# Nanobody mutations at a helical face of a hemerythrin domain

The nanobody covers a largely helical surface of a hemerythrin domain-containing protein from an Anaerolineales bacterium. Aromatic side chains and glycines lie along this surface, together with acidic residues and lysines. Nothing here is measured: every structure and outcome is a computed prediction.

Target sequence: MLTWTEAISTGVDTIDKEHQMLFGKFNELEEALSSRSMDKAGEILGFLWFYSDLHFTEEEREMEAKHCPLAEINKREHDIFRRQFGNFYEEWQNGNESIGFFRAVYIELEKWLLFHITEVDSHLQFNT

Starting nanobody: QVQLVESGGGSVQAGGSLRLSCAASGSNFRIYVMAWFRQAPGKGREGVAVIYEGTFYADAVKGRFTISQDNAKNTLYLQMNSLKPEDTAMYYCAAEVLVYDDDGGETYRYKIYWGQGTQVTVSS

Computed backbone of the complex, before any changes:
Amino acid sequence: MLTWTEAISTGVDTIDKEHQMLFGKFNELEEALSSRSMDKAGEILGFLWFYSDLHFTEEEREMEAKHCPLAEINKREHDIFRRQFGNFYEEWQNGNESIGFFRAVYIELEKWLLFHITEVDSHLQFNT
Amino acid sequence: QVQLVESGGGSVQAGGSLRLSCAASGSNFRIYVMAWFRQAPGKGREGVAVIYEGTFYADAVKGRFTISQDNAKNTLYLQMNSLKPEDTAMYYCAAEVLVYDDDGGETYRYKIYWGQGTQVTVSS
Repeated sequence: MLTWTEAISTGVDTIDKEHQMLFGKFNELEEALSSRSMDKAGEILGFLWFYSDLHFTEEEREMEAKHCPLAEINKREHDIFRRQFGNFYEEWQNGNESIGFFRAVYIELEKWLLFHITEVDSHLQFNT
Repeated sequence: QVQLVESGGGSVQAGGSLRLSCAASGSNFRIYVMAWFRQAPGKGREGVAVIYEGTFYADAVKGRFTISQDNAKNTLYLQMNSLKPEDTAMYYCAAEVLVYDDDGGETYRYKIYWGQGTQVTVSS
């Protein structure tokens, strides 16, 4: 379960709201998996696939505009995420629809999201 | 199988408006998430808007673009107002779709489909 707090605020209202949206949808995915609602899990994964690109683009623009020293690392991390999520989605499309697979996807996305927000995105605070 | 076809692109002066459409067709499918993406020359493809239990927009288009859908027609729209030269790009429709087999819905697959794109050109 992901919980957004002021300790991980970026200092940019739009980015913070997008992080809160991501946490909320990620927690909805966890609830869907716990209740074995695979239709809902599939819906949420598709949403996260499309929405994450909107979020990454906005975050990249903010880091560049604020001359954040981590801007290039941030873009690289986003590209890694895009490839990893794409690989998960392709395996799903090729017939892996088990709850064990979806839980593995959840675990990897949670690890990446927590690390990225706490170690990369929080540095926006230094420039607002 | 599902097919997405965009239309409504074209050339317009800065400050003008265009409305893009994306029609989904096929059999045994249900649409869950729909989105517009765009790709400017020499740049990567980027998300523009997503519709799923609400609407979400790239910051660059907030207040100017409106995503909507007509579920009865399986059609996605993008109303583009106050267009800028920076909006010039190929616009792609995308959807996450649940595709059912002909076994009463017992077997299904989630698939992402992309349209071929429609060009939008905004001159200053």

Numbering runs sequentially along each chain, without an antibody scheme. Every mutation is in the binder, and each candidate is built from and compared with the template, the best design so far.

## 1. Positions 32 and 94

This candidate changes tyrosine 32 in CDR1 and alanine 94 in CDR3 to phenylalanine. The original residues contact target Glu43 and Phe50, respectively. It scores far below the template and is dropped. No reliable complex emerges, so the cause is uncertain, though a ring replacing the small methyl at 94 could crowd target Phe50.

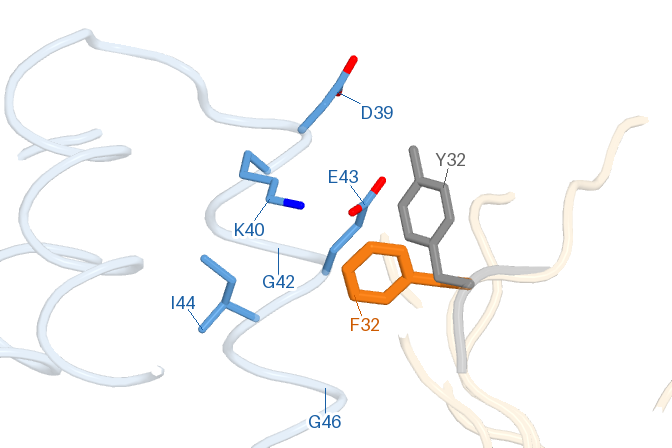
Tyrosine 32 (gray) to phenylalanine (orange), overlaid on the earlier pose near target Lys40 and Glu43 (blue). In every panel, a dashed line is a polar contact in that particular model; a bond that most other predictions lack is treated as absent in the text.

## 2. Position 110

Tyrosine 110 to leucine replaces a CDR3 residue that rests against target Gly42 and Trp92 and hydrogen-bonds to target Met38, Asp39 and Gln93. Predicted affinity is higher, and this becomes the template. Leucine keeps the packing without those bonds, suggesting that nonpolar fit matters more here.

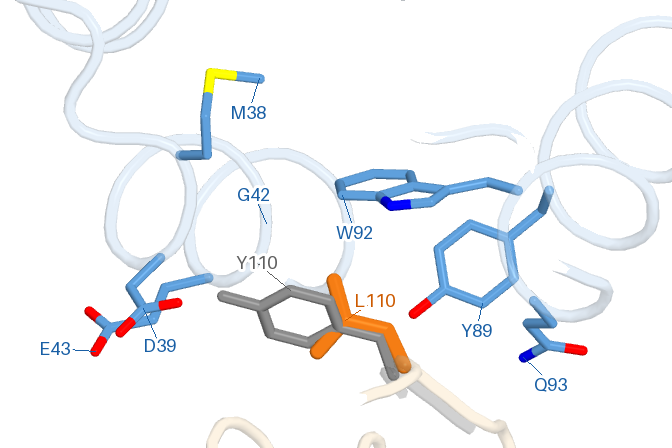
Tyrosine 110 to leucine, beside target Asp39, Gly42 and Trp92.

## 3. Positions 32 and 34

In CDR1, tyrosine 32 and methionine 34 both change to alanine. The tyrosine touches target Glu43, while the methionine has no lasting target contact. The candidate scores above the template, and both mutations are kept. Binder Ala32 still meets target Glu43, and binder Glu53 no longer sits close to that like charge. Binder Tyr108 gains a hydrogen bond to the target Asp39 backbone, though binder Glu96 loses packing. Reduced repulsion may help, but neither mutation can be credited alone.

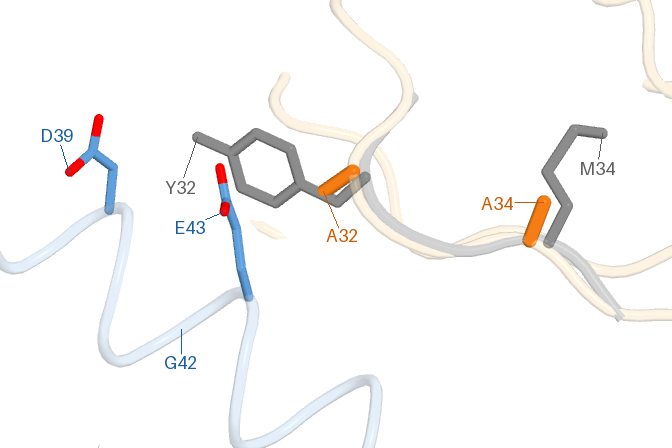
Tyrosine 32 and methionine 34 to alanine, with target Asp39 and Glu43.

## 4. Positions 30 and 110

Arginine 30 to tyrosine alters a salt-bridge partner of target Glu43, and leucine 110 to methionine alters the contact with target Gly42 and Trp92. Predicted affinity is about the same, so the template stays. The tyrosine only grazes target Glu43, while methionine extends its packing to that residue. The salt bridge may be dispensable, or its loss offset.

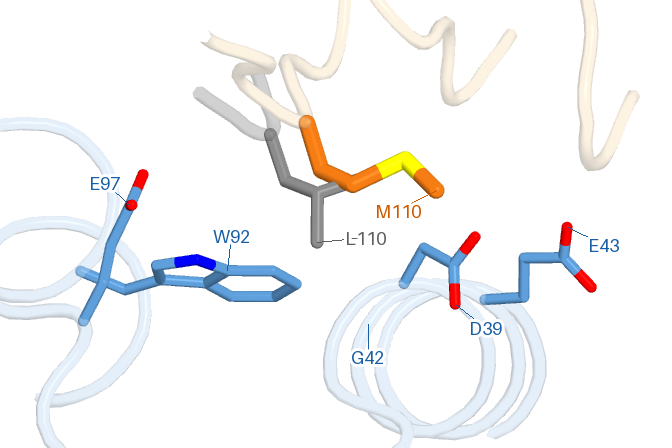
Leucine 110 to methionine, near target Gly42, Glu43 and Trp92.

## 5. Positions 33 and 52

Valine 33 changes to arginine and tyrosine 52 to asparagine. The valine lies against target Phe47 and Phe50; the tyrosine touches target Phe47 and hydrogen-bonds to target Lys40 and Glu43. The pair scores far below the template and yields no dependable binding geometry. Placing a charge against aromatic rings and shortening a hydrogen-bonding side chain are both plausible causes.

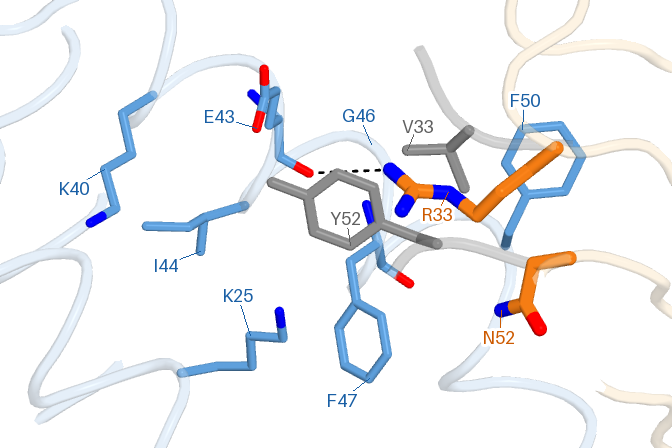
Valine 33 to arginine and tyrosine 52 to asparagine, with target Lys40, Glu43, Phe47 and Phe50.

## 6. Positions 110 and 112

Leucine 110, against target Gly42 and Trp92, changes to isoleucine, and isoleucine 112, against target Phe50 and Tyr89, to leucine. The candidate scores level with the template and is set aside. Both isomers keep these packing partners, so neither site seems sensitive to where the side chain branches.

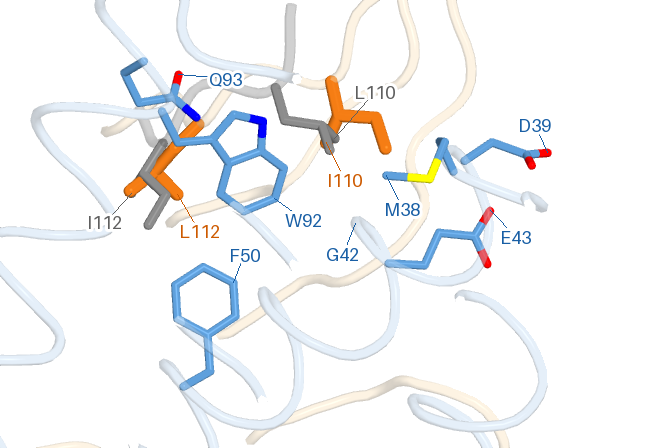
Leucine 110 to isoleucine and isoleucine 112 to leucine, near target Gly42, Phe50 and Trp92.

## 7. Positions 108 and 112

Tyrosine 108, bonded to the target Asp39 backbone, and isoleucine 112, touching target Phe50 and Tyr89, both change to histidine. Predicted affinity hardly moves, and the template stands. Binder His108 hydrogen-bonds to target Asp39, while binder His112 retains only target Tyr89. New contacts may compensate: binder Glu96 reaches target Gly46 and Phe50, and binder Arg109 pairs with target Glu97.

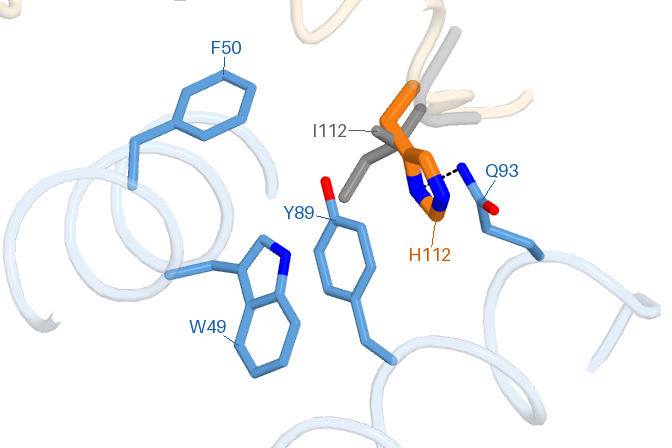
Isoleucine 112 to histidine, beside target Phe50 and Tyr89.

## 8. Positions 96 and 98

Glutamate 96 to phenylalanine accompanies leucine 98 to glutamine in CDR3. The glutamate skims the target around Gly46 and Phe50, and the leucine brushes target Asp39 and Glu43. This candidate scores above the template and replaces it. Binder Phe96 nestles against target Gly46, Trp49, Phe50, Tyr89 and Trp92, and binder Gln98 hydrogen-bonds to target Asp39. Glycine leaves room among the aromatic rings, in a setting that probably suits phenylalanine better than a carboxylate. The two mutations' contributions cannot be separated.

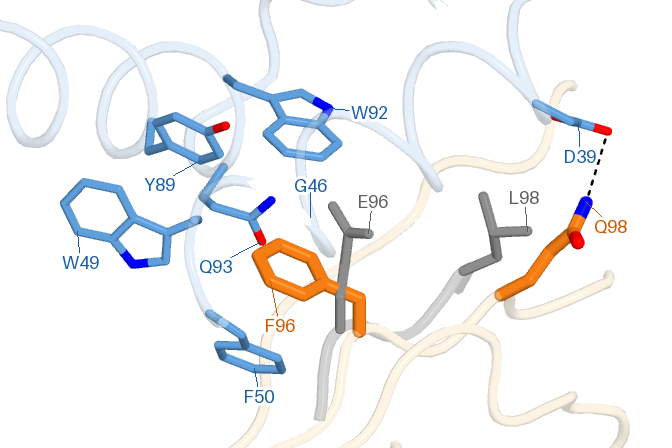
Glutamate 96 to phenylalanine and leucine 98 to glutamine, with target Asp39, Gly46, Trp49, Phe50 and Tyr89.

## 9. Positions 56 and 107

Phenylalanine 56, which covers target Met21, Phe47 and Tyr51 from CDR2, changes to histidine, and threonine 107, with no stable partner, to proline. The result is comparable to the template, and neither is kept. Histidine preserves the contacts, probably because it too is a flat ring, while proline just brushes target Asp39.

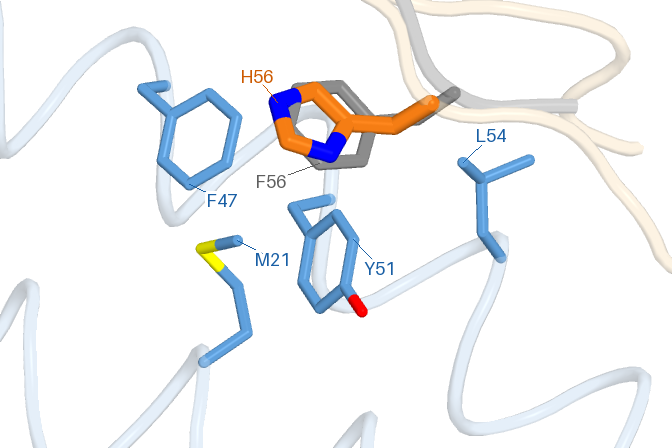
Phenylalanine 56 to histidine, against target Met21, Phe47 and Tyr51.

## 10. Positions 56 and 109

Phenylalanine 56 to tyrosine, on that same patch, comes with arginine 109 to serine, at a salt bridge to target Glu97. Predicted affinity is similar, leaving the template in place. Tyrosine packs as phenylalanine does, and serine bonds to target Glu97 through its own backbone, suggesting that the charge pair is replaceable.

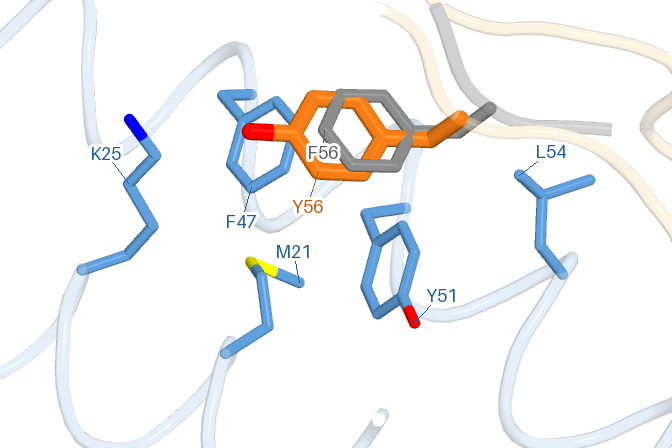
Phenylalanine 56 to tyrosine, near target Met21, Phe47 and Tyr51.

## 11. Position 108

Tyrosine 108 to isoleucine replaces a residue now only loosely touching target Asp39 and Glu97. The candidate roughly ties the template and is not adopted. Isoleucine reaches target Met38, Gly42, Trp92 and Phe102 and makes a backbone hydrogen bond with target Glu97. Binder Arg109 loses its salt bridge, which may cancel the benefit.

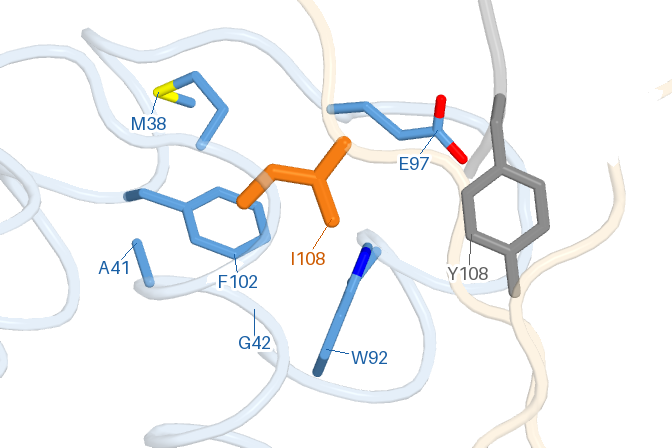
Tyrosine 108 to isoleucine, with the old binder overlaid on the new pose near target Met38, Trp92 and Phe102.

## 12. Positions 58 and 109

Alanine 58, at the edge of target Leu54, and arginine 109, paired with target Glu97, both change to tyrosine. Predicted affinity is far lower. Binder Tyr58 meets target Leu54 and Thr57, binder Val50 loses target Leu54, and the salt bridge disappears. Since serine is tolerated at 109, disruptive bulk at 58 is the likelier explanation, though it is not tested alone.

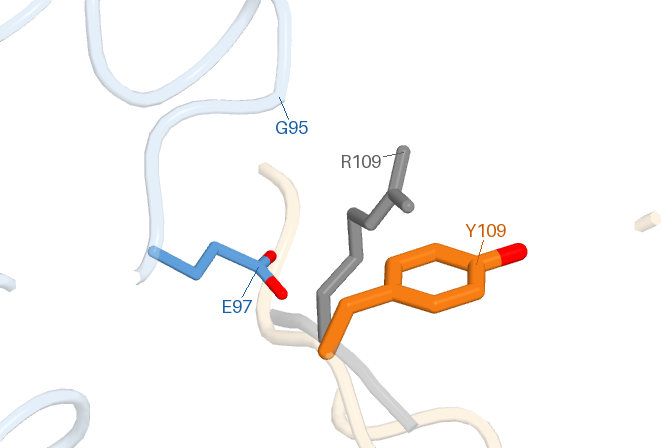
Arginine 109 to tyrosine, beside target Gly95 and Glu97.

## 13. Position 107

Threonine 107 to proline now appears alone, at a position without persistent target contact. It scores on a par with the template, which is retained. Proline finds no steady partner either, consistent with a position outside the interface.

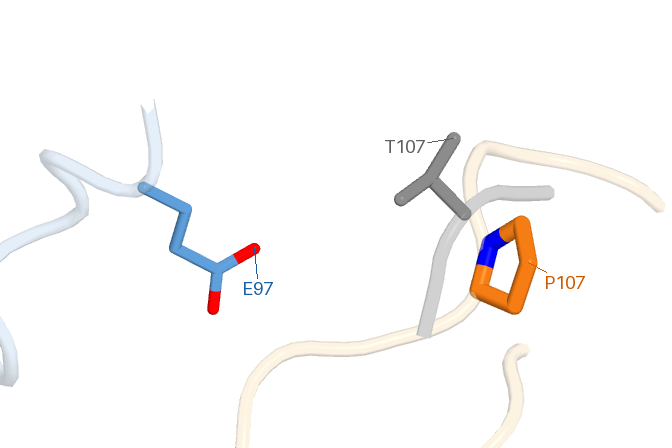
Threonine 107 to proline, with target Glu97.

## 14. Positions 57 and 108

Tyrosine 57, lightly touching target Leu54, changes to glutamine, and tyrosine 108, skimming target Asp39 and Glu97, to asparagine. Predicted affinity is essentially unchanged, and the template remains. Glutamine keeps the marginal contact and asparagine has no stable one, so both rings appear to contribute little.

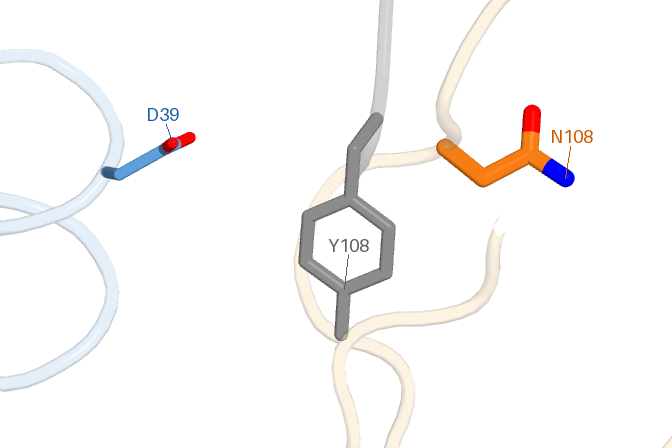
Tyrosine 108 to asparagine, with target Asp39.

## 15. Positions 35 and 56

Alanine 35, against target Phe50, changes to isoleucine, and phenylalanine 56, against target Met21, Phe47 and Tyr51, to valine. The candidate scores below the template. Isoleucine keeps its contact, but the new valine misses target Met21. Binder Val50 also loses target Leu54, and binder Arg109 its salt bridge. Crowding at 35 or loss of the ring at 56 could be responsible.

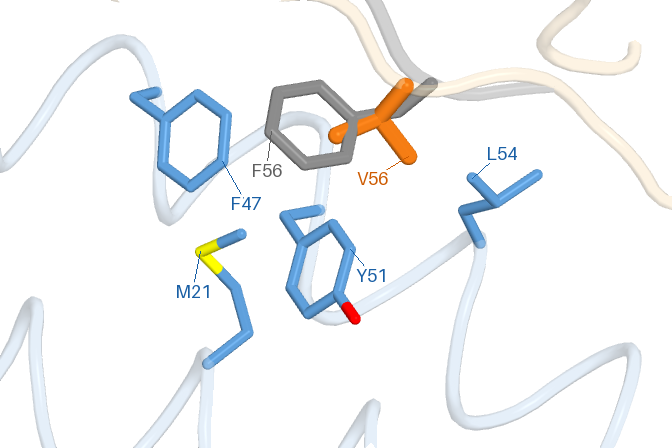
Phenylalanine 56 to valine, with target Met21, Phe47 and Tyr51.

## 16. Positions 33 and 50

Valine 33 changes to leucine and valine 50 to alanine. Both valines contact target Phe47 and Phe50, the first also reaching target Glu43 and the second target Leu54. The pair scores far below the template. Leucine retains only target Phe47 and alanine only target Phe50, which binder Ala94 and Phe96 both lose. New contacts on target Trp49 suggest that the binder shifts to a poorer fit.

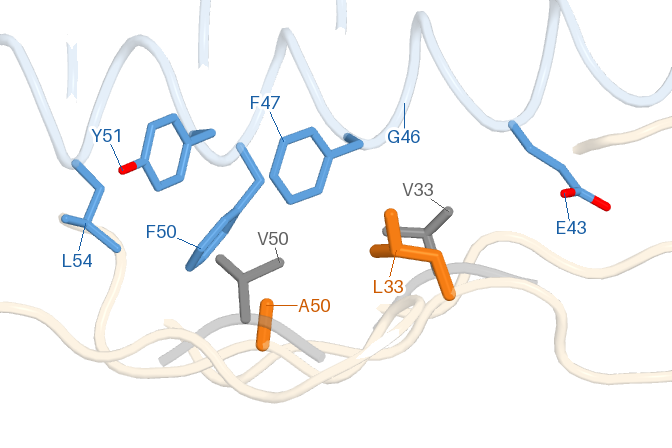
Valine 33 to leucine and valine 50 to alanine, near target Phe47, Phe50 and Leu54.

## 17. Position 112

Isoleucine 112 to methionine replaces a residue resting on target Phe50 and Gln93. With predicted affinity about equal, the template holds. Methionine keeps target Phe50 and the backbone hydrogen bond to target Gln93, again suggesting a tolerant site.

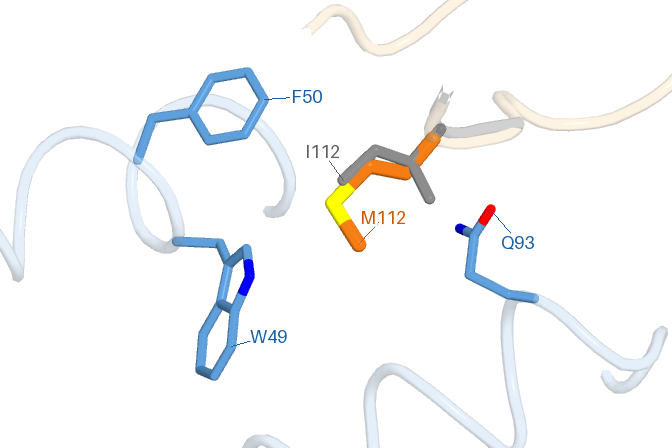
Isoleucine 112 to methionine, beside target Phe50 and Gln93.

## The resulting design and what the target favors

Candidate 8 is the overall best and scores far above the start. It carries tyrosine 32 and methionine 34 to alanine, glutamate 96 to phenylalanine, leucine 98 to glutamine and tyrosine 110 to leucine.

Final nanobody: QVQLVESGGGSVQAGGSLRLSCAASGSNFRIAVAAWFRQAPGKGREGVAVIYEGTFYADAVKGRFTISQDNAKNTLYLQMNSLKPEDTAMYYCAAFVQVYDDDGGETYRLKIYWGQGTQVTVSS

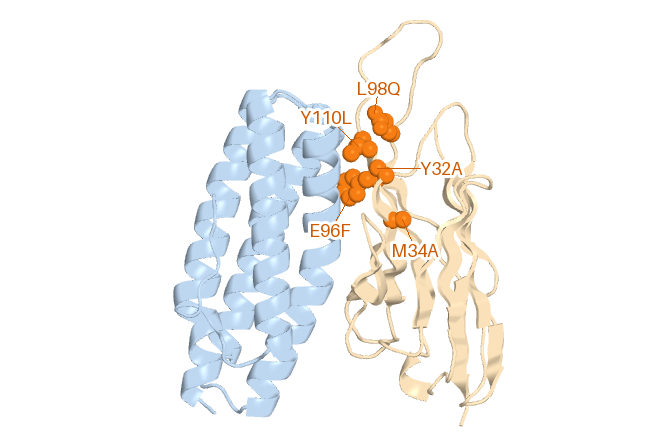
The final complex, with the target pale blue, the binder pale orange and mutated side chains as orange spheres.

The predictions favor close nonpolar packing over target Phe47, Phe50 and Leu54, supplied by the binder's compact Val33, Ala35, Val50 and Ala94 and flanked by rings at 52 and 56. They also favor binder Phe96 among the target's aromatic rings, together with binder Gln98 facing target Asp39. Alanines at 32 and 34 help as a pair. Only leucine at 110 gives an isolated gain, and similar aliphatic side chains appear acceptable there.

Binder positions 107, 108 and 112 tolerate variety, and added contacts alone do not ensure higher predicted affinity. Although the evidence comes from paired mutations, the predictions argue against putting charge or extra bulk into the compact central positions or position 58, and against trimming the side chains at 50, 52 and 56.